Q: The target is a bacterial PIN-like protein of the DUF5615 family, or possibly one domain of it.

Target sequence: MAIAYYADVHVPSAVTEGLQRREVDVVTSADDGTREWADEELLRRATELGRVLVTQDRDFLGIAADWRAGGRMFAGIVYSHQERMAVGQLVHQLELLAKCGEPGELLNQVYYLPLR

Starting minibinder sequence: SIRALYNRIMSIKGILDGMPDEFFAELRDIFEKYLGEDPSENKPISLEEKEKMLSELVALYDKYEPEGTPEASYEQIILAILMKRLREAIANQ

Structure prediction before any mutation:
């Protein structure tokens, strides 16, 4: 099984549609009916579904730090700064991470893109 | 585990386009040196061996630096995933 993603509302549809065309399993906040949810609840929901949260929102970095300090588990976060990657590059790196990684590989971790 | 991650990459290499067979052969040469060829054996790898393996992956990473672009090559992305897992294994030793 490949890594499955949960994309927050700010991830461009070009990215999520590109991943879907590459056969990467991604659910968006819009698809899940959580578009208006607070960031902490989105991370909970993604984790509940066993999905790694994909985000460009720095607030999730603070939430992850707080959850680790409090012993609260999350399925993983992939964070990319909006201004550092073109859509095509983000799609390709997320595709390779999903296909090469094992489910659970990112448990309690924040994975920063671009990879270097 | 680093072995499981490597085995997964090698099992799906046929669907990973844009990378030469040479890259996967080089990757295999590194991993077989430290993990052995028999998948039923779960050989322990010492901290020193993990560090040597990491050094070899870094060298391969540098070999695949693309010309004329700041973007990592597909080979480098795969190596970054492997190196991250190996660094985590070293830190947890």
């Amino acid at each position: 099984m490949a890594i499955a993603y949960y994309a927050d509302v700010h991830v461009p549809s070009a990215v999520t549609e590109g991943l879907q065309r590459r056969e990467v399993d991604v659910v968006t906040s819009a698809d899940d009916g959580t578009r208006e949810w607070a960031d902490e609840e989105l991370l909970r929901r993604a984790t509940e579904l066993g999905r790694v949260l994909v985000t460009q929102d720095r607030d999730f970095l603070g939430i992850a730090a707080d959850w680790r300090a409090g012993g609260r588990m999350f399925a993983g976060i992939v964070y990319s700064h909006q201004e550092r990657m073109a859509v095509g590059q983000l799609v390709h790196q997320l595709e390779l991470l999903a296909k090469c990684g094992e489910p659970g590989e990112l448990l309690n971790q924040v994975y920063y893109l671009p990879l270097r | 585990s680093i072995r499981a991650l490597y085995n997964r990459i090698m099992s799906i290499k046929g669907i990973l386009d844009g990378m030469p067979d040479e890259f996967f052969a080089e990757l295999r040469d590194i991993f077989e040196k430290y993990l052995g060829e028999d998948p039923s054996e779960n050989k322990p790898i010492s901290l020193e061996e993990k560090e040597k393996m990491l050094s070899e992956l870094v060298a391969l990473y540098d070999k695949y630096e693309p010309e004329g672009t700041p973007e990592a090559s597909y080979e480098q992305i795969i190596l970054a995933i492997l190196m991250k897992r190996l660094r985590e294994a070293i830190a947890n030793q």

Where do they meet?

A: Mainly the binder's first and fourth helices cover the target's helix from Q89 to C100, the following loop and the C-terminal stretch. All structures and binding effects here are computed, not measured.

Q: The first design changes the binder's I to V at position 12 and Y to D at position 74. I12 rests against target K99 and C100, and Y74 against target H92. What happens?

A: The pair is predicted to be helpful and becomes the best design so far. V12 only grazes its neighbors, while D74 hydrogen-bonds to target H92 and touches L96. That bond may explain the gain, but neither mutation is isolated.

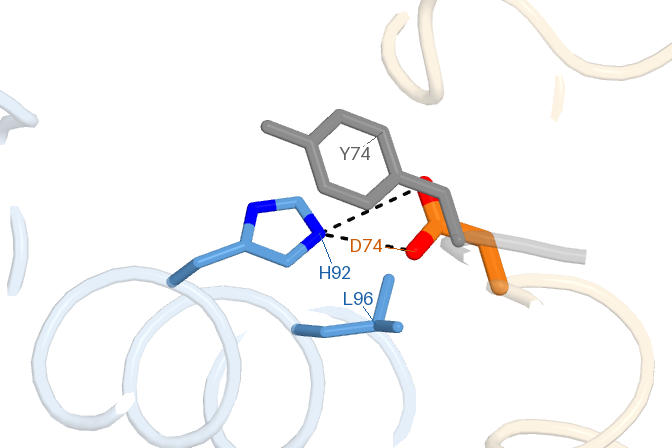
Y to D at position 74 beside target H92 and L96, with the old side chain gray, the new one orange and target residues blue. Dashes in these pictures mark polar contacts in a single prediction; only those that persist from model to model count as bonds in the text.

Q: Building on that, what about R to E at position 8, D to Y at position 74 and R to K at position 85? R8 hydrogen-bonds to the target's K99 backbone, D74 bonds to target H92, and R85 forms a salt bridge with target E105.

A: These are predicted to be very harmful and are dropped. No reliable binding arrangement emerges. An acid near target E102 could be repelled, though all three mutations disturb polar contacts.

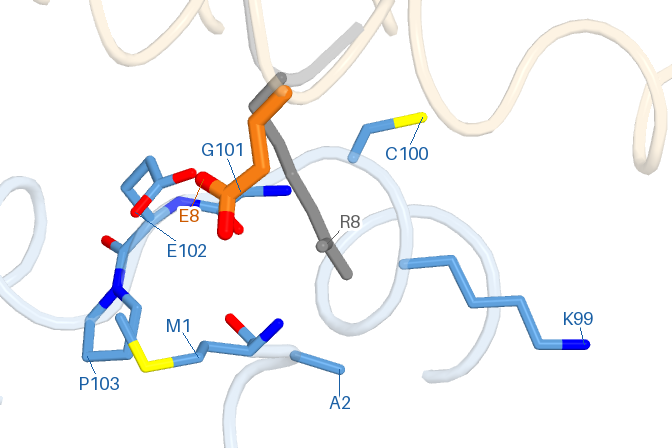
R to E at position 8, overlaid on the earlier pose near target K99, G101 and E102.

Q: And A to I at position 80, where the alanine just brushes target R116?

A: This mutation is predicted to be helpful and is carried forward. I80 lies against target L115 and R116. The larger hydrophobic side chain probably fills space that alanine leaves open, outweighing a few contacts lost elsewhere.

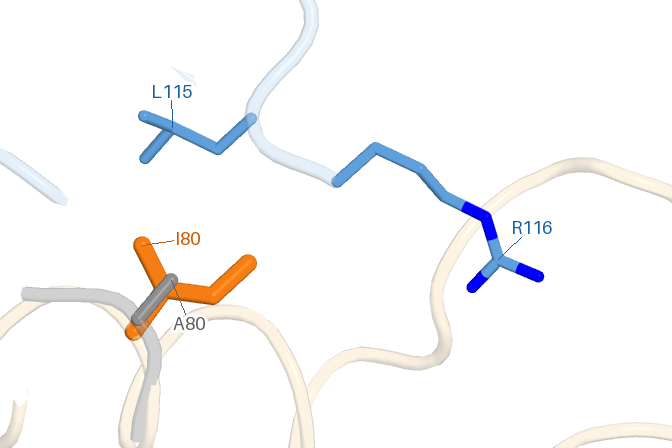
A to I at position 80, with target L115 and R116.

Q: Next come I to E at position 15 and A to E at position 89. I15 grazes target K99, and A89 has no lasting target contact.

A: The predicted effect is neutral, so the best design so far stands. E15 still only grazes target K99, and E89 finds no partner. Both apparently sit too far out for the acids to matter.

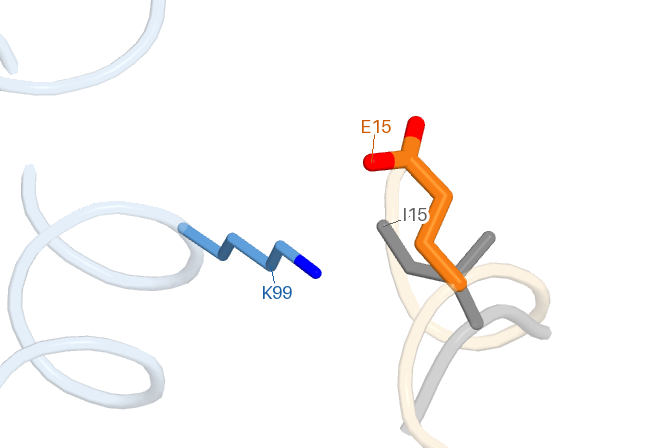
I to E at position 15, with target K99.

Q: How about R to W at position 8 with E to S at position 71? R8 bonds to the backbone of target M1, K99 and G101, while E71 touches target Q89.

A: Together they are predicted to be harmful and are not kept. W8 contacts target C100 and bonds to its backbone, and S71 bonds to target Q89 and Q93. These may not replace arginine's reach along the loop, though either mutation could be responsible.

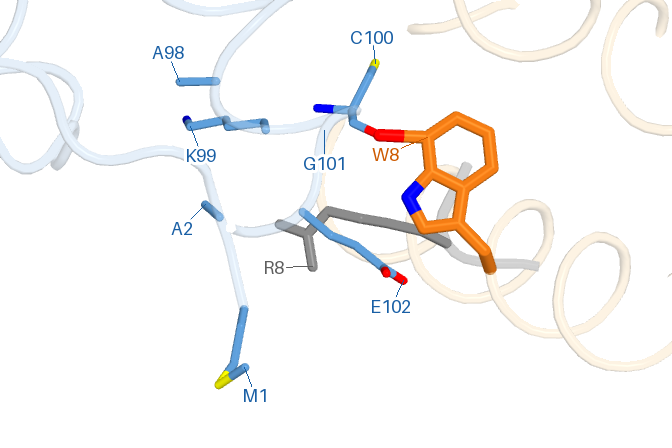
R to W at position 8, with the target's K99 to E102 stretch.

Q: Suppose the design takes E to F at position 65 and I to V at position 78. E65 has no steady partner on the target, and I78 leans on target C100.

A: That is predicted to be very harmful and is set aside. F65 makes no lasting contact, and V78 only skims target L96 and C100. Binder L5 and L16 lose contacts too, but the size of the drop is not clearly explained.

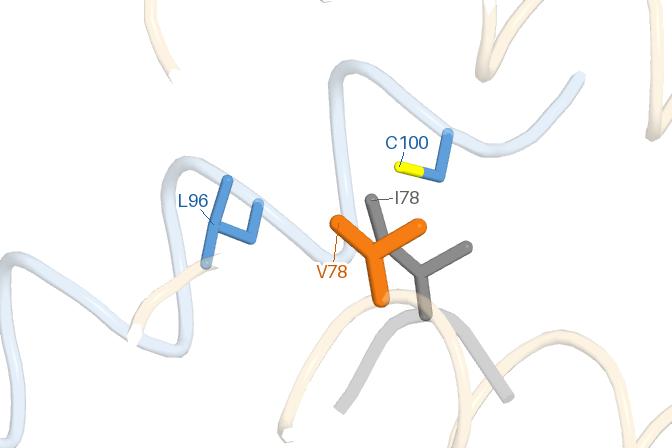
I to V at position 78, with target L96 and C100.

Q: What if I to V at position 78 comes with K to A at position 84 and A to E at position 89? I78 touches target C100, K84 touches target Y111, and A89 has no steady contact.

A: This combination is predicted to be helpful and becomes the best design so far. V78 and A84 make only faint contact, and E89 none. However, binder I81 now reaches target C100, and R85 bonds to the target's E105 backbone. Smaller side chains may let the helix settle, though none earns individual credit. Valine's tolerance here casts suspicion on F65 in the previous design.

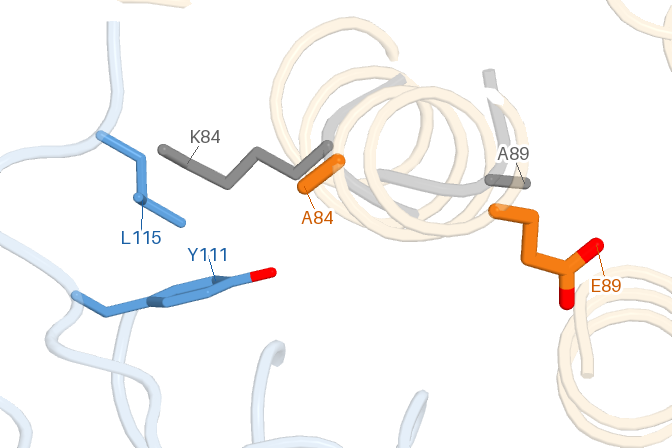
K to A at position 84 and A to E at position 89, with target Y111 and L115.

Q: From there, what of I to W at position 15 and A to Y at position 72? They now touch target K99 and R116, respectively.

A: The prediction is strongly harmful, and neither stays. W15 touches target A2 and K99 and bonds to E23, but Y72 makes only glancing contacts. Binder E65 and P70 lose the polar links they now have to target R116, suggesting that the added bulk disturbs the binder's loop.

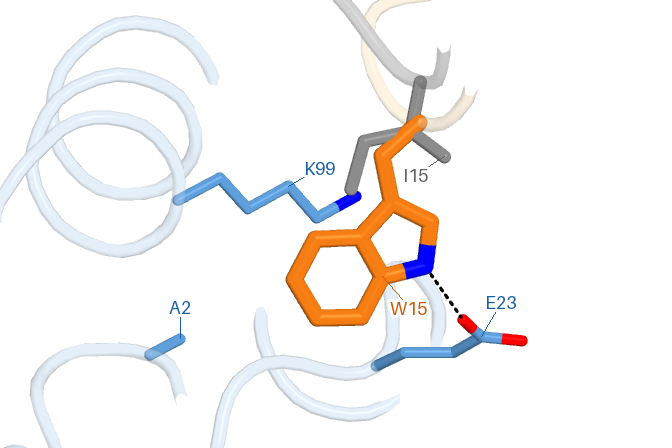
I to W at position 15, with target A2, E23 and K99.

Q: What does R to E at position 85 do? R85 holds target E105 through a salt bridge and a backbone hydrogen bond.

A: It is predicted to be harmful, so arginine remains. Both links vanish and E85 sits close to target E105, probably replacing attraction with repulsion.

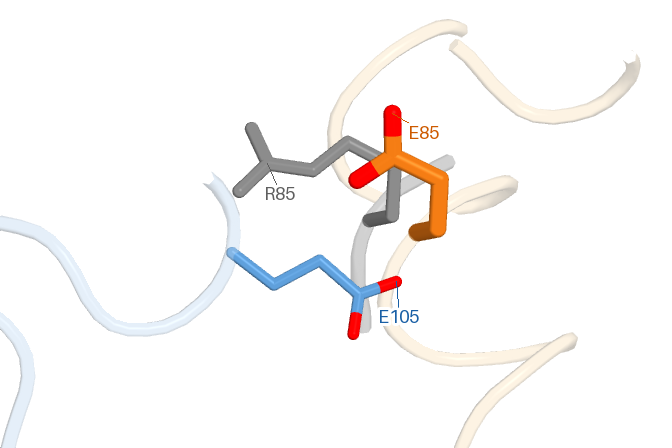
R to E at position 85, with target E105.

Q: Consider D to R at position 74, I to K at position 77 and I to A at position 80. D74 bonds to target H92, I77 lies against target Q93 and L96, and I80 against target L115 and R116.

A: A very harmful effect is predicted, and the design is discarded. The binder cannot be placed with confidence. Plausibly, it loses too much hydrophobic contact while bringing positive charges to the target's helix.

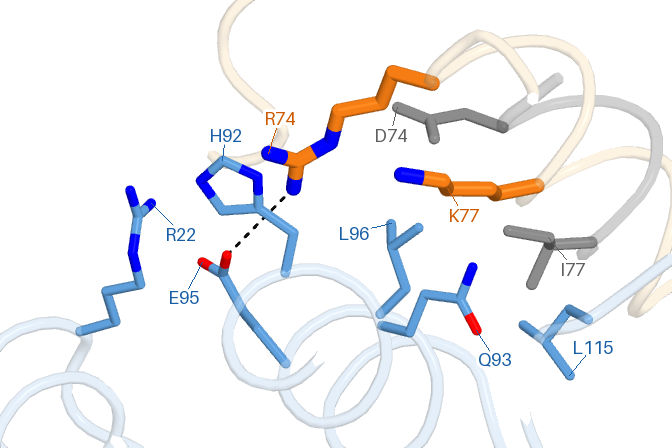
D to R at position 74 and I to K at position 77, near target H92, Q93 and L96.

Q: And R to L at position 8, E to K at position 71 and I to F at position 77? R8 bonds to the target's K99 and G101 backbone, E71 touches target Q89, and I77 meets target Q93 and L96.

A: These too are predicted to be very harmful and are left behind. No dependable pose results. Leucine's side chain cannot hydrogen-bond, and phenylalanine may crowd the helix, but their effects cannot be separated from the charge reversal.

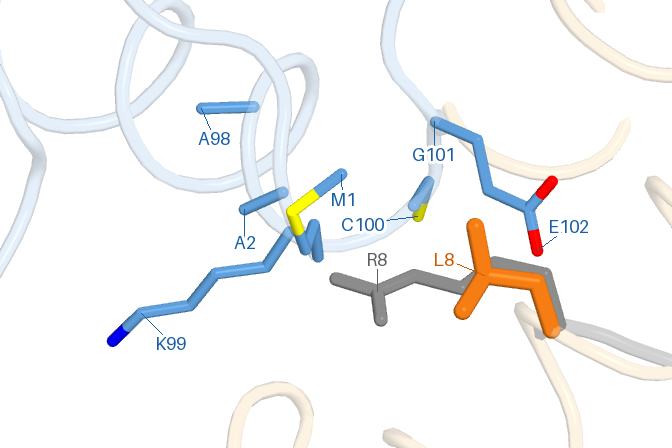
R to L at position 8, overlaid on the earlier pose near target K99 and G101.

Q: What about E to D at position 65, where E65 forms a salt bridge with target R116?

A: It is predicted to be harmless, though with no gain, so E65 stays. The shorter acid loses steady contact with the target, which suggests that this bridge contributes little.

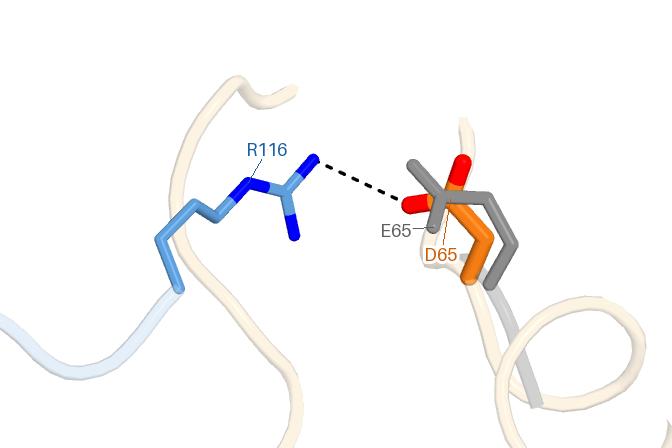
E to D at position 65, with target R116.

Q: How does I to R at position 81 fare? I81 nestles against target L97 and C100.

A: Alone, it is predicted to be very harmful and is rejected. R81 turns to bridge with target E105 and bond to Y111, while binder R85 loses its links to E105. The new arginine seems to abandon a hydrophobic patch merely to take another residue's partner.

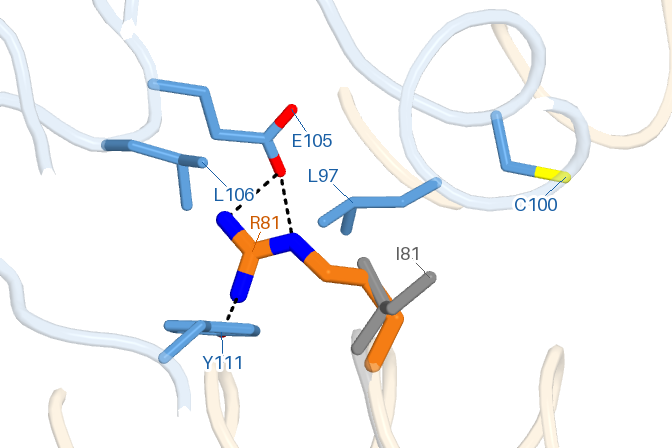
I to R at position 81, with target L97, C100, E105 and Y111.

Q: Next are I to T at position 15 and I to K at position 77. I15 touches target K99, and I77 touches target Q93 and L96.

A: The pair is predicted to be highly harmful and is not adopted. T15 bonds to target K99, while K77 touches target Q93 and L115 but leaves L96. Since position 15 tolerates glutamate in an earlier design, the lost hydrophobic contact at 77 is the likelier cause.

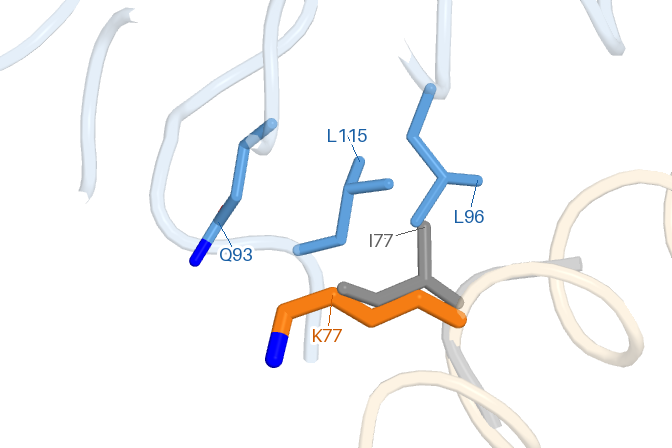
I to K at position 77, with target Q93, L96 and L115.

Q: What about D to R at position 74 by itself? D74 bonds to target H92 and touches L96.

A: The mutation is predicted to be harmful, and aspartate stays. R74 keeps contact with target L96 and gains a salt bridge to E95, but gives up H92. The short acid apparently seats the helix better.

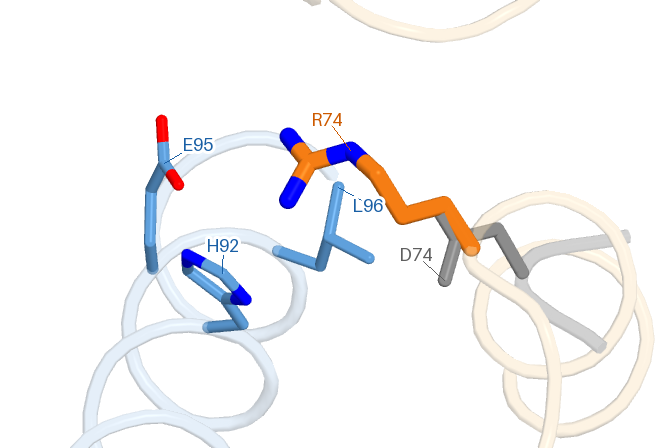
D to R at position 74, with target H92, E95 and L96.

Q: Take V to Y at position 12, P to Q at position 70 and I to L at position 77. V12 grazes target K99, P70's backbone bonds to target R116, and I77 meets target Q93 and L96.

A: They are predicted to be very harmful and are dropped. Y12 lies against target K99, and L77 keeps its neighbors and adds L115. But Q70 loses target R116, as does binder E65. Removing proline may loosen the loop, though the cause is uncertain.

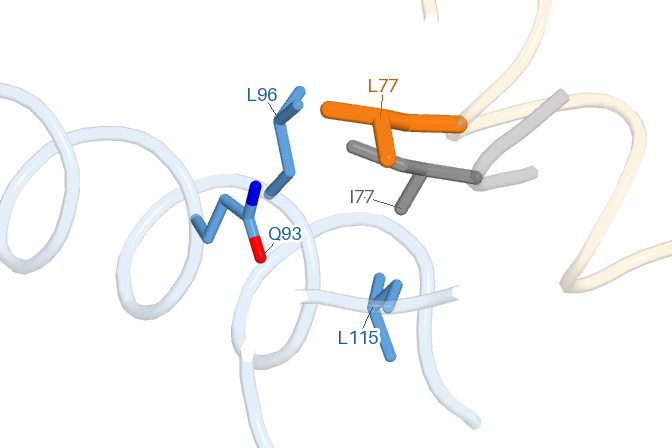
I to L at position 77, with target Q93, L96 and L115.

Q: And R to V at position 8, P to A at position 66 and I to G at position 77? R8 bonds to the target's loop backbone, P66 has no steady contact, and I77 touches target Q93 and L96.

A: The set is predicted to be severely harmful and is not retained. No credible placement emerges. Valine removes the side-chain hydrogen bonds, and glycine removes hydrophobic contact and may weaken the helix, so several causes are plausible.

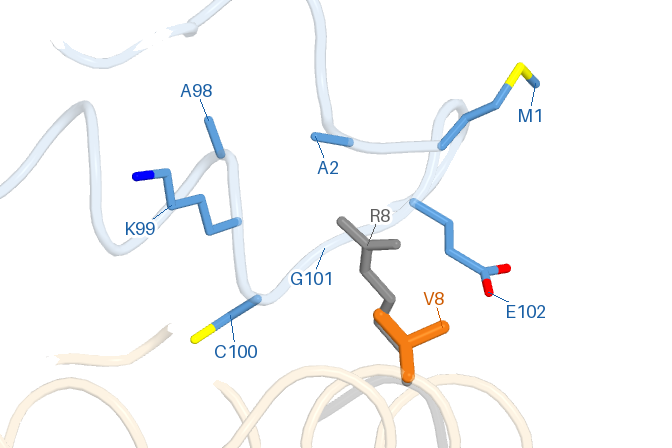
R to V at position 8, overlaid on the earlier pose near target K99 and G101.

Q: What of L to Y at position 5, where L5 rests against target E105?

A: This is predicted to be very harmful, so leucine stays. Y5 still touches target E105, but binder I81 loses target C100, and binder E65 and Q76 lose target R116. The ring may shift the whole binder.

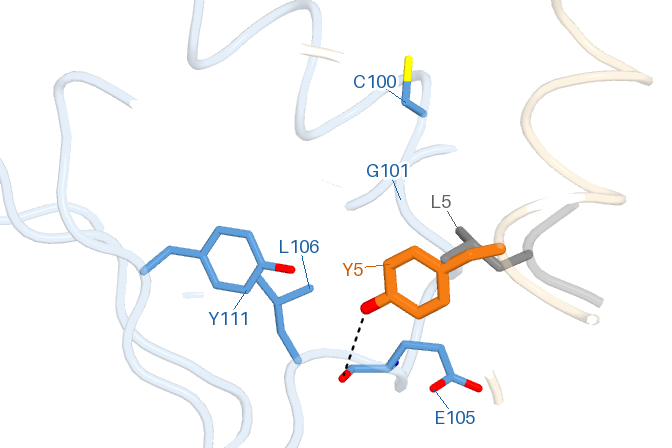
L to Y at position 5, with target C100, E105 and Y111.

Q: Which design is best overall?

A: The one carrying V12, D74, V78, I80, A84 and E89. It is predicted to bind far better than the start, with a confidently modelled interface.

Final sequence: SIRALYNRIMSVKGILDGMPDEFFAELRDIFEKYLGEDPSENKPISLEEKEKMLSELVALYDKYEPEGTPEASDEQIVLIILMARLREEIANQ

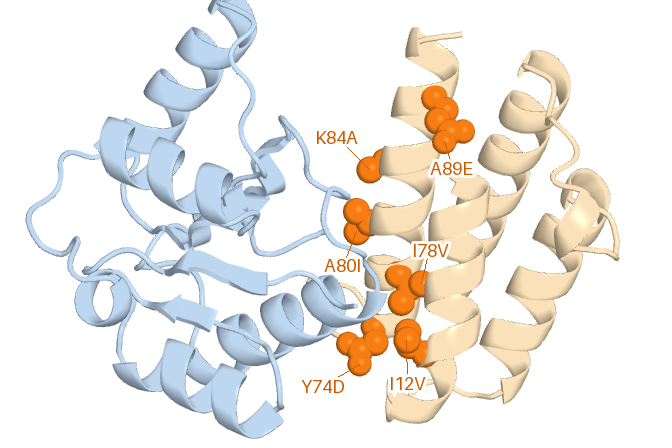
The final complex, with the target pale blue, the binder pale orange and side chains differing from the start as orange spheres.

Q: What does this target want from a binder?

A: The predictions favor hydrophobic side chains along the binder's fourth helix: I77 against target Q93 and L96, I80 against target L115 and R116, and I81 against target L97 and C100. Around them, they favor a short acid at 74 for target H92, arginine at 85 for target E105, and arginine at 8 for the target's K99 and G101 backbone. The evidence for 8 and 77 comes only from combined mutations.

Smaller residues are accepted at 12, 78 and 84, and acids at 15 and 89. The predictions disfavor arginine at 74 or 81, an acid at 85, tyrosine at 5 and, less certainly, aromatic residues in the loop at 65 and 72. A new salt bridge is not expected to help here when it displaces a well-fitting contact.